# Mutating a minibinder against a mycobacterial PknH-like domain

The target is a PknH-like extracellular domain-containing protein from Mycobacterium.

Target sequence: MLLDVTTLNSMLGVSNLTPRADVSRNDTLAFSGGDNDHPECGGVHHPALQRELDNSGYLGVRIQAVSDPRMTENIVDDGAIYYSTAKAANDFVDKQAQAWEKCNGITLHPDPALHDGIWMVGTVANRGGMVSVINTQEGAEGWQCQRALTARNNVVIDVNSCGFNRNDQAIAIATRMADRVTPH

Starting binder: MSFFAEQRKALIEVMVEFQELVQSGEITKEKLISLAEQLLEIAKEVGEDSKIAKAVSRFLKRIKKKKSEITQEDIDELHELMIDHYFHLI

In silico complex, binder last:
Amino acid sequence: MLLDVTTLNSMLGVSNLTPRADVSRNDTLAFSGGDNDHPECGGVHHPALQRELDNSGYLGVRIQAVSDPRMTENIVDDGAIYYSTAKAANDFVDKQAQAWEKCNGITLHPDPALHDGIWMVGTVANRGGMVSVINTQEGAEGWQCQRALTARNNVVIDVNSCGFNRNDQAIAIATRMADRVTPH
Amino acid sequence: MSFFAEQRKALIEVMVEFQELVQSGEITKEKLISLAEQLLEIAKEVGEDSKIAKAVSRFLKRIKKKKSEITQEDIDELHELMIDHYFHLI
């Protein structure tokens, strides 16, 4: 259900994406970190946070990362998070959607000691069970990350797509990943 | 290129070296310290008092005082600090 690099290159209109096995996760360990001054917003800015997955009943994760060689044009962190039931997967997405929707238009500060690196949360959309938002980094010349989150069967699909001029890249990636989930 | 783009570039270079040493089984105490020192330098550029700079400093102090060989847990801790900083930059 994870997309190969050739597919991601095609979807993003580039040819230089490389795998980041140094970031990838499998088994049960998700991403630690992602702290900010609005933990009530859940995973609104970062995918597959261990803190958000703890106590959700997830059974495992597969998270890949890809980027251009310098991480200056495109970063994709995309994951499949496995649950025992479709209800558990849908419950996780519903909980995240409720949290994200409270945080339209807020400013996130990952570290109060840092003046820069502030993220402005866009307007959260929830259309047909696909939860999405575009977040913009202040002072970074328009650098953006689009989040997309959905459930298909017992799988949560969680995507972050960073770059310039984000529009639907994370949504498209999440949709393609969800279509590859085997029906049960 | 923005300041954060330069920081991401610097971080990925350290992370690639780390992964190569781990995959080859060539990660030693001295190499772990060297990688942590590079991470600290990167972290201090975003803020000397940042949470990540403090965490890396504590890791370095602990490893430098360690009398025994490094463990897989020590290697994993540095990896998680790198990932934490990666997330501060994106």
């Amino acid at each position: 259900m994870l997309l190969d690099v050739t597919t991601l290159n095609s979807m993003l209109g580039v040819s230089n994406l490389t795998p980041r096995a140094d970031v990838s996760r499998n088994d049960t360990l998700a991403f630690s970190g992602g702290d900010n001054d609005h933990p009530e917003c859940g995973g609104v800015h970062h995918p597959a946070l261990q803190r958000e997955l703890d106590n959700s009943g997830y059974l495992g994760v597969r998270i890949q990362a890809v980027s251009d060689p310098r991480m200056t044009e495109n970063i994709v962190d995309d994951g499949a998070i496995y649950y025992s039931t479709a209800k558990a997967a849908n419950d996780f997405v519903d909980k995240q959607a409720q949290a994200w929707e409270k945080c339209n238009g807020i400013t996130l500060h990952p570290d109060p000691a840092l003046h820069d690196g502030i993220w402005m949360v866009g307007t959260v959309a929830n259309r047909g069970g696909m939860v999405s938002v575009i977040n913009t980094q202040e002072g970074a010349e328009g650098w953006q990350c689009q989040r997309a989150l959905t459930a298909r069967n017992n799988v949560v699909i969680d995507v972050n797509s960073c770059g310039f001029n984000r529009n639907d890249q994370a949504i498209a990636i999440a949709t393609r990943m969800a279509d590859r989930v085997t029906p049960h | 290129m923005s300041f954060f783009a330069e920081q991401r570039k610097a971080l990925i270079e350290v992370m690639v070296e780390f992964q190569e040493l781990v995959q080859s089984g060539e990660i030693t105490k001295e190499k772990l310290i060297s990688l942590a020192e590079q991470l600290l330098e990167i972290a201090k550029e975003v803020g000397e008092d940042s949470k990540i700079a403090k965490a890396v400093s504590r890791f370095l102090k602990r490893i430098k005082k360690k009398k025994s060989e490094i463990t897989q847990e020590d290697i994993d801790e540095l990896h998680e600090l790198m990932i934490d900083h990666y997330f501060h930059l994106i």

All structures and binding outcomes here are computed rather than measured.

## Step 1: F4Y and I12M

Problem: In the binder's first helix, Phe4 rests against target Asp116, Gly117 and Gln137, and Ile12 against target Arg20 and Met71. Would F4Y with I12M loosen the predicted grip?

Solution: No, it tightens, and both mutations carry forward. Tyr4 adds target Gly139, Ala140 and a hydrogen bond to the Gly117 backbone, while Met12 keeps only target Met71. The new hydroxyl may help, but neither mutation is tested alone.

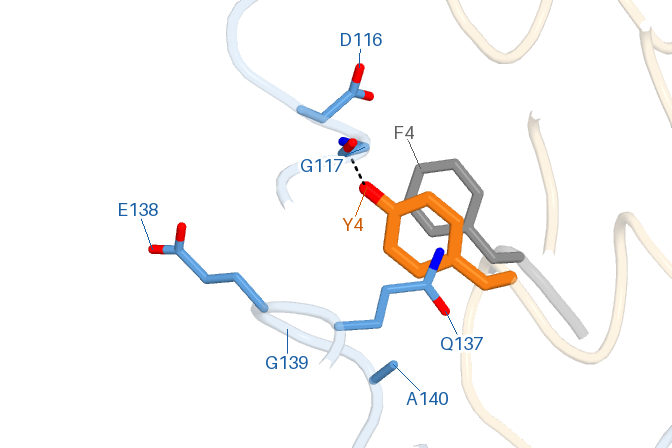
F4Y near target Asp116, Gly117 and Gln137, with the old side chain gray, the new one orange and target residues blue. In every panel, a dashed line is a polar contact in that particular model; the text follows the consensus of the predictions, so the two can differ.

## Step 2: R8Y and V46W

Problem: Binder Arg8, in helix 1, hydrogen-bonds to the backbone of target Met71 and lies against Trp143. Binder Val46, in helix 2, grazes target Leu114 and Asp116. Would the R8Y/V46W variant outcompete the best design so far?

Solution: No, it is predicted to lose badly. Tyr8 meets target Met71 and Ile75 but gives up the hydrogen bond and Trp143, a plausible cause. Binder Trp46, now against target Leu114, may also contribute.

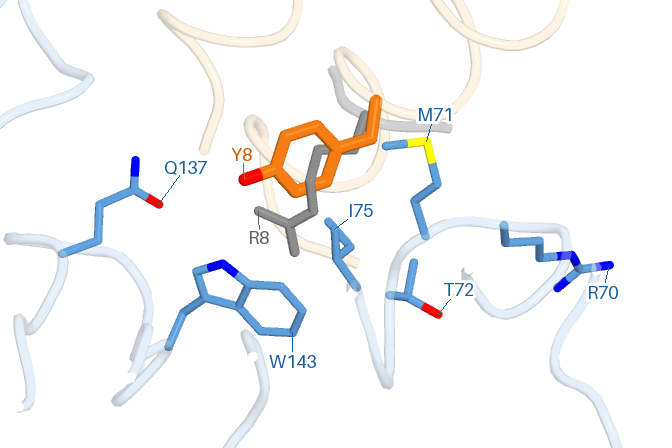
R8Y beside target Met71, Ile75 and Trp143.

## Step 3: K51E

Problem: Binder Lys51, in helix 3, touches target Asp111 and bonds to it through its own backbone. Is K51E good or bad for predicted binding?

Solution: Bad. Glu51 keeps these contacts, so the likely trouble is a negative charge beside the target's aspartate.

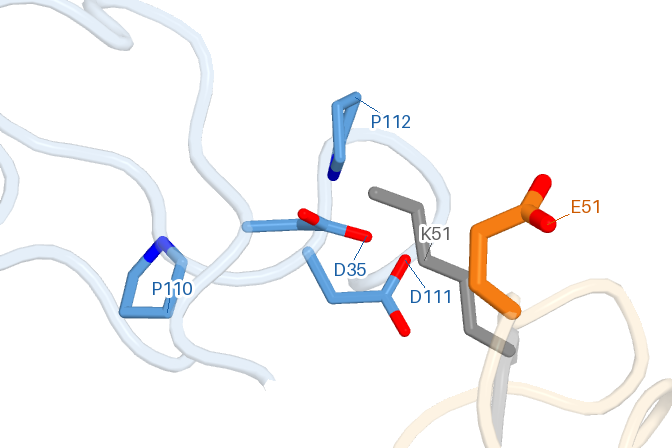
K51E near target Asp35 and Asp111.

## Step 4: A5D and E80M

Problem: Binder Ala5, in helix 1, brushes target Thr72, and Glu80, in helix 4, forms a salt bridge with target Arg25. Do A5D and E80M damage binding?

Solution: They do; predicted binding suffers greatly. Asp5 meets target Thr72, and Met80 settles against target Phe31 and Ser32. Uncharged methionine cannot keep the salt bridge, which probably matters, though A5D could share the blame.

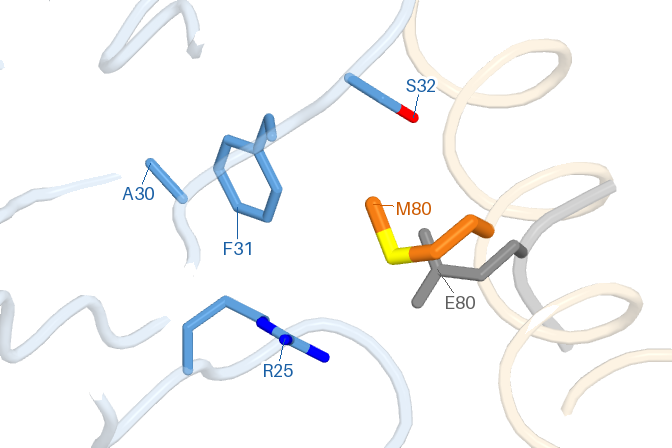
E80M beside target Arg25, Phe31 and Ser32.

## Step 5: R8Y and E80I

Problem: Binder Arg8 holds target Met71 and Trp143, while Glu80 pairs with target Arg25. Would the R8Y/E80I variant lose grip?

Solution: Yes, its modelled grip loosens sharply, and the binder shifts. Tyr8 touches target Met71 and Ile75, while Ile80 hardly reaches target Ser32. Losing polar anchors on both helices is the likely reason.

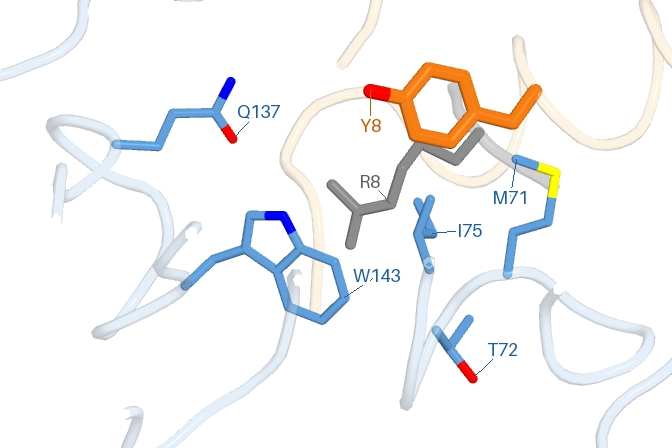
R8Y among target Met71, Thr72, Ile75 and Trp143.

## Step 6: Y4T

Problem: Binder Tyr4 spans target Asp116, Gly117, Gln137, Gly139 and Ala140. Would Y4T outcompete the best design so far?

Solution: No, it is expected to lose. Thr4 hydrogen-bonds to target Gln137 but drops the rest, including the Gly117 backbone bond. Threonine seems too short to bridge these loops.

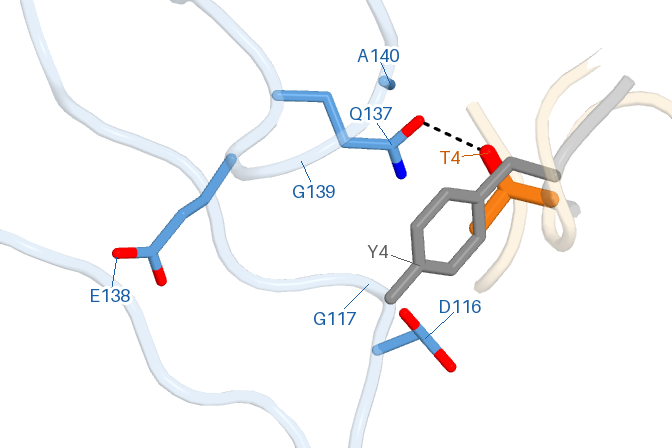
Y4T near target Gly117, Gln137 and Ala140.

## Step 7: F3Y and G47A

Problem: Binder Phe3, in helix 1, skims target Asp116, and binder Gly47, in a loop, skims target Leu114. Good or bad for predicted binding: F3Y with G47A?

Solution: Bad. Tyr3 finds no lasting partner, Ala47 leans on target Leu114, and binder Ser2 leaves target Ala140. These small changes do not clearly explain the result.

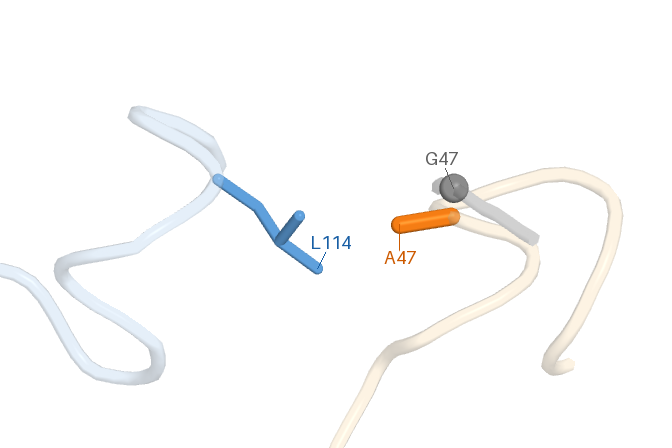
G47A beside target Leu114.

## Step 8: R8N and Y86R

Problem: Binder Arg8 bonds to the target's Met71 backbone. Binder Tyr86, in helix 4, contacts target Val23 and Met71 and hydrogen-bonds to Asp77. Do R8N and Y86R harm binding?

Solution: They do, severely in the prediction, and the binder cannot be placed reliably. Both original side chains may be anchors, but their effects cannot be separated.

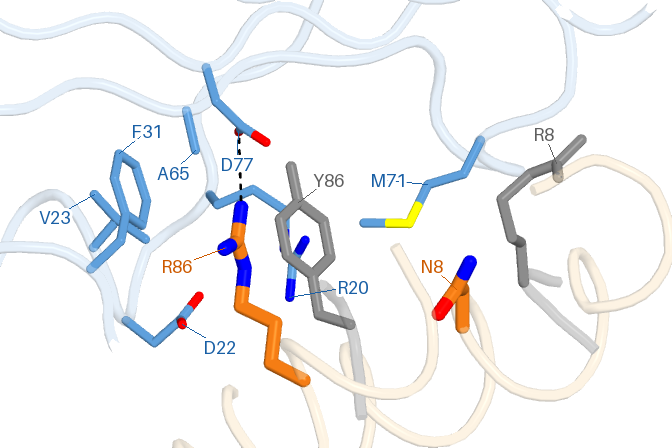
Y86R and R8N with target Val23, Met71 and Asp77.

## Step 9: H88F

Problem: Binder His88, in helix 4, sits against target Pro110. Would H88F cost the binder its grip?

Solution: No, the predicted grip tightens, and H88F is kept. Phe88 retains target Pro110 and reaches Gly117. A larger, nonpolar ring probably suits this proline and glycine surface better.

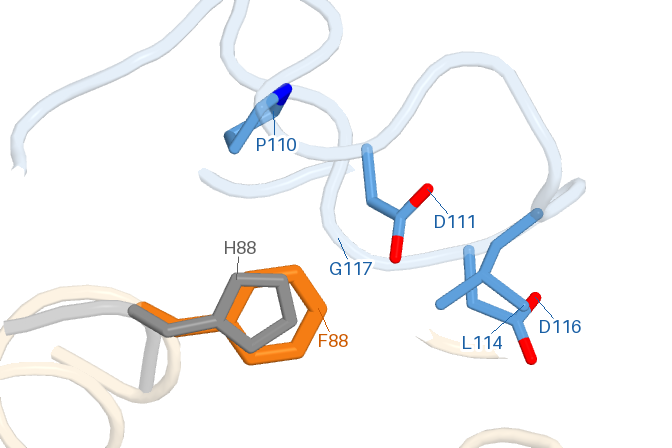
H88F beside target Pro110 and Gly117.

## Step 10: A5L

Problem: Binder Ala5 lightly touches target Thr72. Would A5L outcompete the best design so far?

Solution: No, it is predicted to lose. Leu5 presses on target Thr72, but binder Ser2 loses target Ala140, and binder Lys51 loses a salt bridge to target Asp35. Despite gains elsewhere, the added bulk may unsettle the fit.

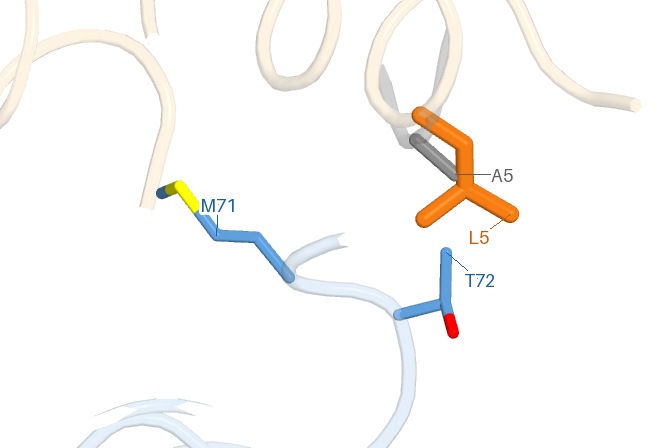
A5L near target Met71 and Thr72.

## Step 11: I90P

Problem: The binder's C-terminal Ile90 nestles against target Ile75 and Cys162. Is I90P good or bad for predicted binding?

Solution: Very bad. No dependable bound arrangement emerges. Proline has less reach, restricts the backbone and lacks an amide hydrogen, any of which could spoil this hydrophobic contact.

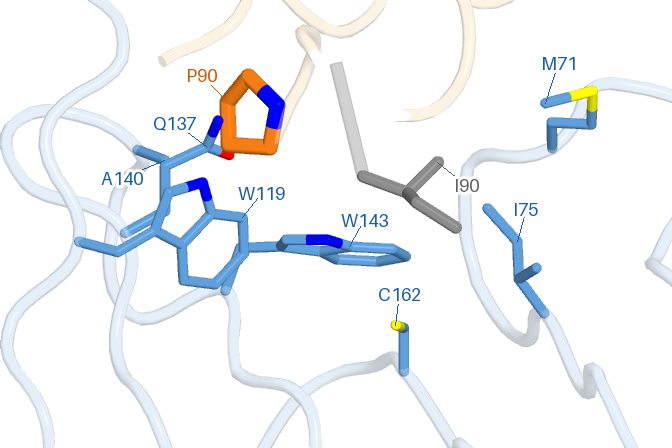
I90P laid onto the earlier design's pose, near target Ile75, Trp143 and Cys162.

## Step 12: R8D

Problem: Binder Arg8 lies along target Trp143 and bonds to the Met71 backbone. Does R8D damage binding?

Solution: It does; computed binding suffers heavily. Asp8 still touches target Met71 but loses the hydrogen bond and Trp143. This lone mutation shows that the position matters, probably because arginine offers both length and a hydrogen-bond donor. Aspartate's negative charge may add to the cost.

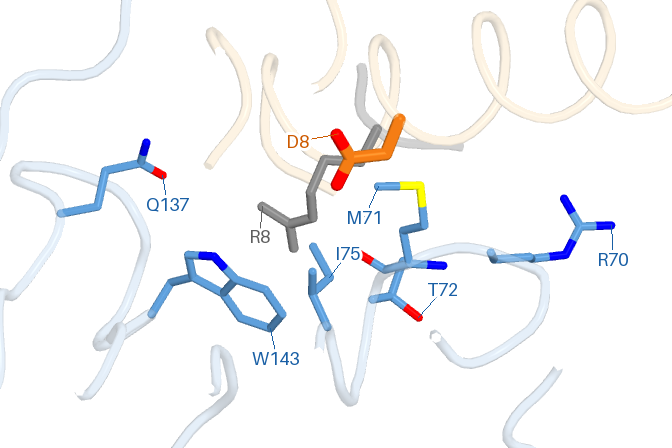
R8D beside target Met71 and Trp143.

## Step 13: K9T

Problem: Binder Lys9, in helix 1, lies against target Arg70, which is also positive. Would the K9T variant lose grip?

Solution: No, its modelled grip tightens, and K9T carries forward. Thr9 stays against target Arg70 and hydrogen-bonds to its backbone. The gain plausibly comes from relieved repulsion and the new bond.

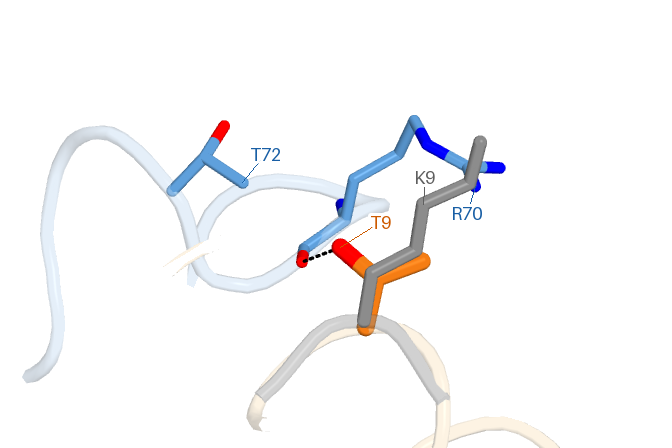
K9T near target Arg70 and Thr72.

## Step 14: V16Q and F88Y

Problem: Binder Val16, in helix 1, has no consistent target partner, while Phe88 covers target Pro110 and Gly117. Would V16Q with F88Y outcompete the best design so far?

Solution: Plausibly not; they look evenly matched in the prediction, and neither mutation is kept. Tyr88 preserves the ring's contacts, and Gln16 only grazes target Arg20 and Asp22, so the interface seems little changed.

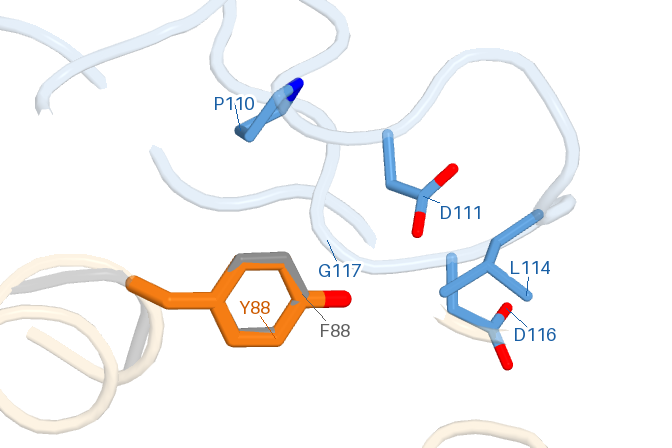
F88Y beside target Pro110 and Gly117.

## Step 15: S2L

Problem: Ser2, in the binder's opening loop, touches target Ala140 and Glu141. Good or bad for predicted binding: S2L?

Solution: Neither, and serine stays. Leu2 moves to target Thr72, Trp143 and Phe164, but binder Thr9 loses target Arg70 and binder Tyr4 loses target Gln137. Gains and losses may cancel.

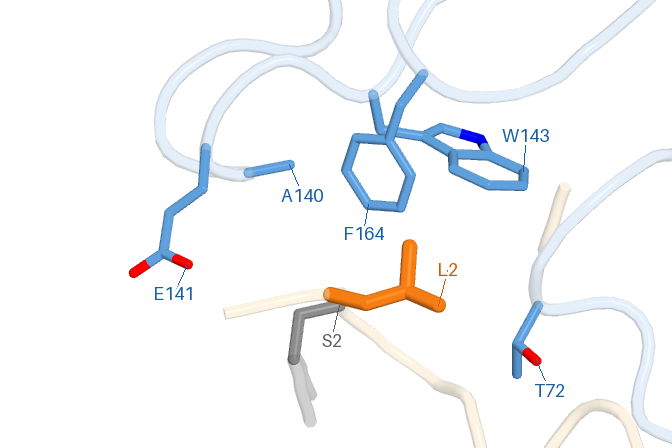
S2L among target Thr72, Ala140, Glu141, Trp143 and Phe164.

## Step 16: R8Q and F87N

Problem: Binder Arg8 engages target Met71 and Trp143. Binder Phe87, in helix 4, fits against target Phe31, His46, Pro47 and Asp77. Do R8Q and F87N damage binding?

Solution: They do; predicted binding falls steeply. Gln8 touches target Met71 without the hydrogen bond. Asn87 keeps target Phe31 and gains hydrogen bonds with Ser32 and His46, but covers less of the surface. Those bonds apparently cannot offset the combined losses.

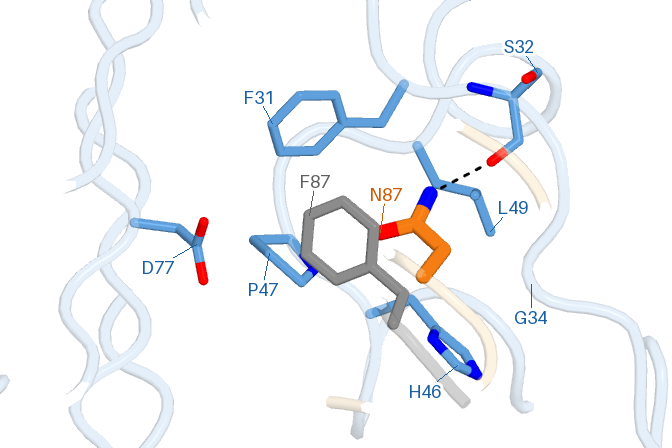
F87N near target Phe31, Ser32, His46 and Pro47.

## The resulting design

The best design overall comes from step 13 and carries F4Y, K9T, I12M and H88F. Its predicted binding is far better than that of the starting binder.

Final binder: MSFYAEQRTALMEVMVEFQELVQSGEITKEKLISLAEQLLEIAKEVGEDSKIAKAVSRFLKRIKKKKSEITQEDIDELHELMIDHYFFLI

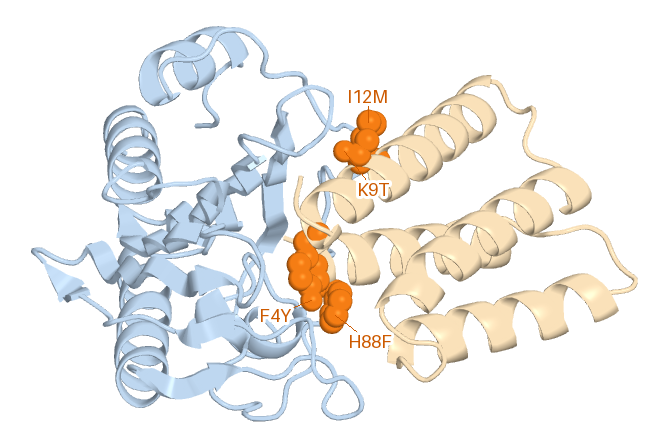
The final complex, with the target pale blue, the binder pale orange and side chains that differ from the start as orange spheres.

## What this target wants

Binder helices 1 and 4 carry most of the modelled interface. On helix 1, the predictions favor tyrosine at position 4 to reach target Gly117, arginine at 8 for target Met71 and Trp143, and neutral threonine at 9 beside target Arg70. Position 5 does best as a small alanine.

On helix 4, they favor a six-membered aromatic ring at 88 against target Pro110, followed by hydrophobic isoleucine at the terminal position 90. They also support keeping binder Glu80 for its salt bridge and the aromatic Tyr86 and Phe87, though that evidence comes only from paired mutations.

The predictions argue against placing like charges beside target Arg70 or Asp111, shortening the binder's side chains at 4 and 8, and ending the binder in proline. A new contact or hydrogen bond does not reliably help when it costs established ones.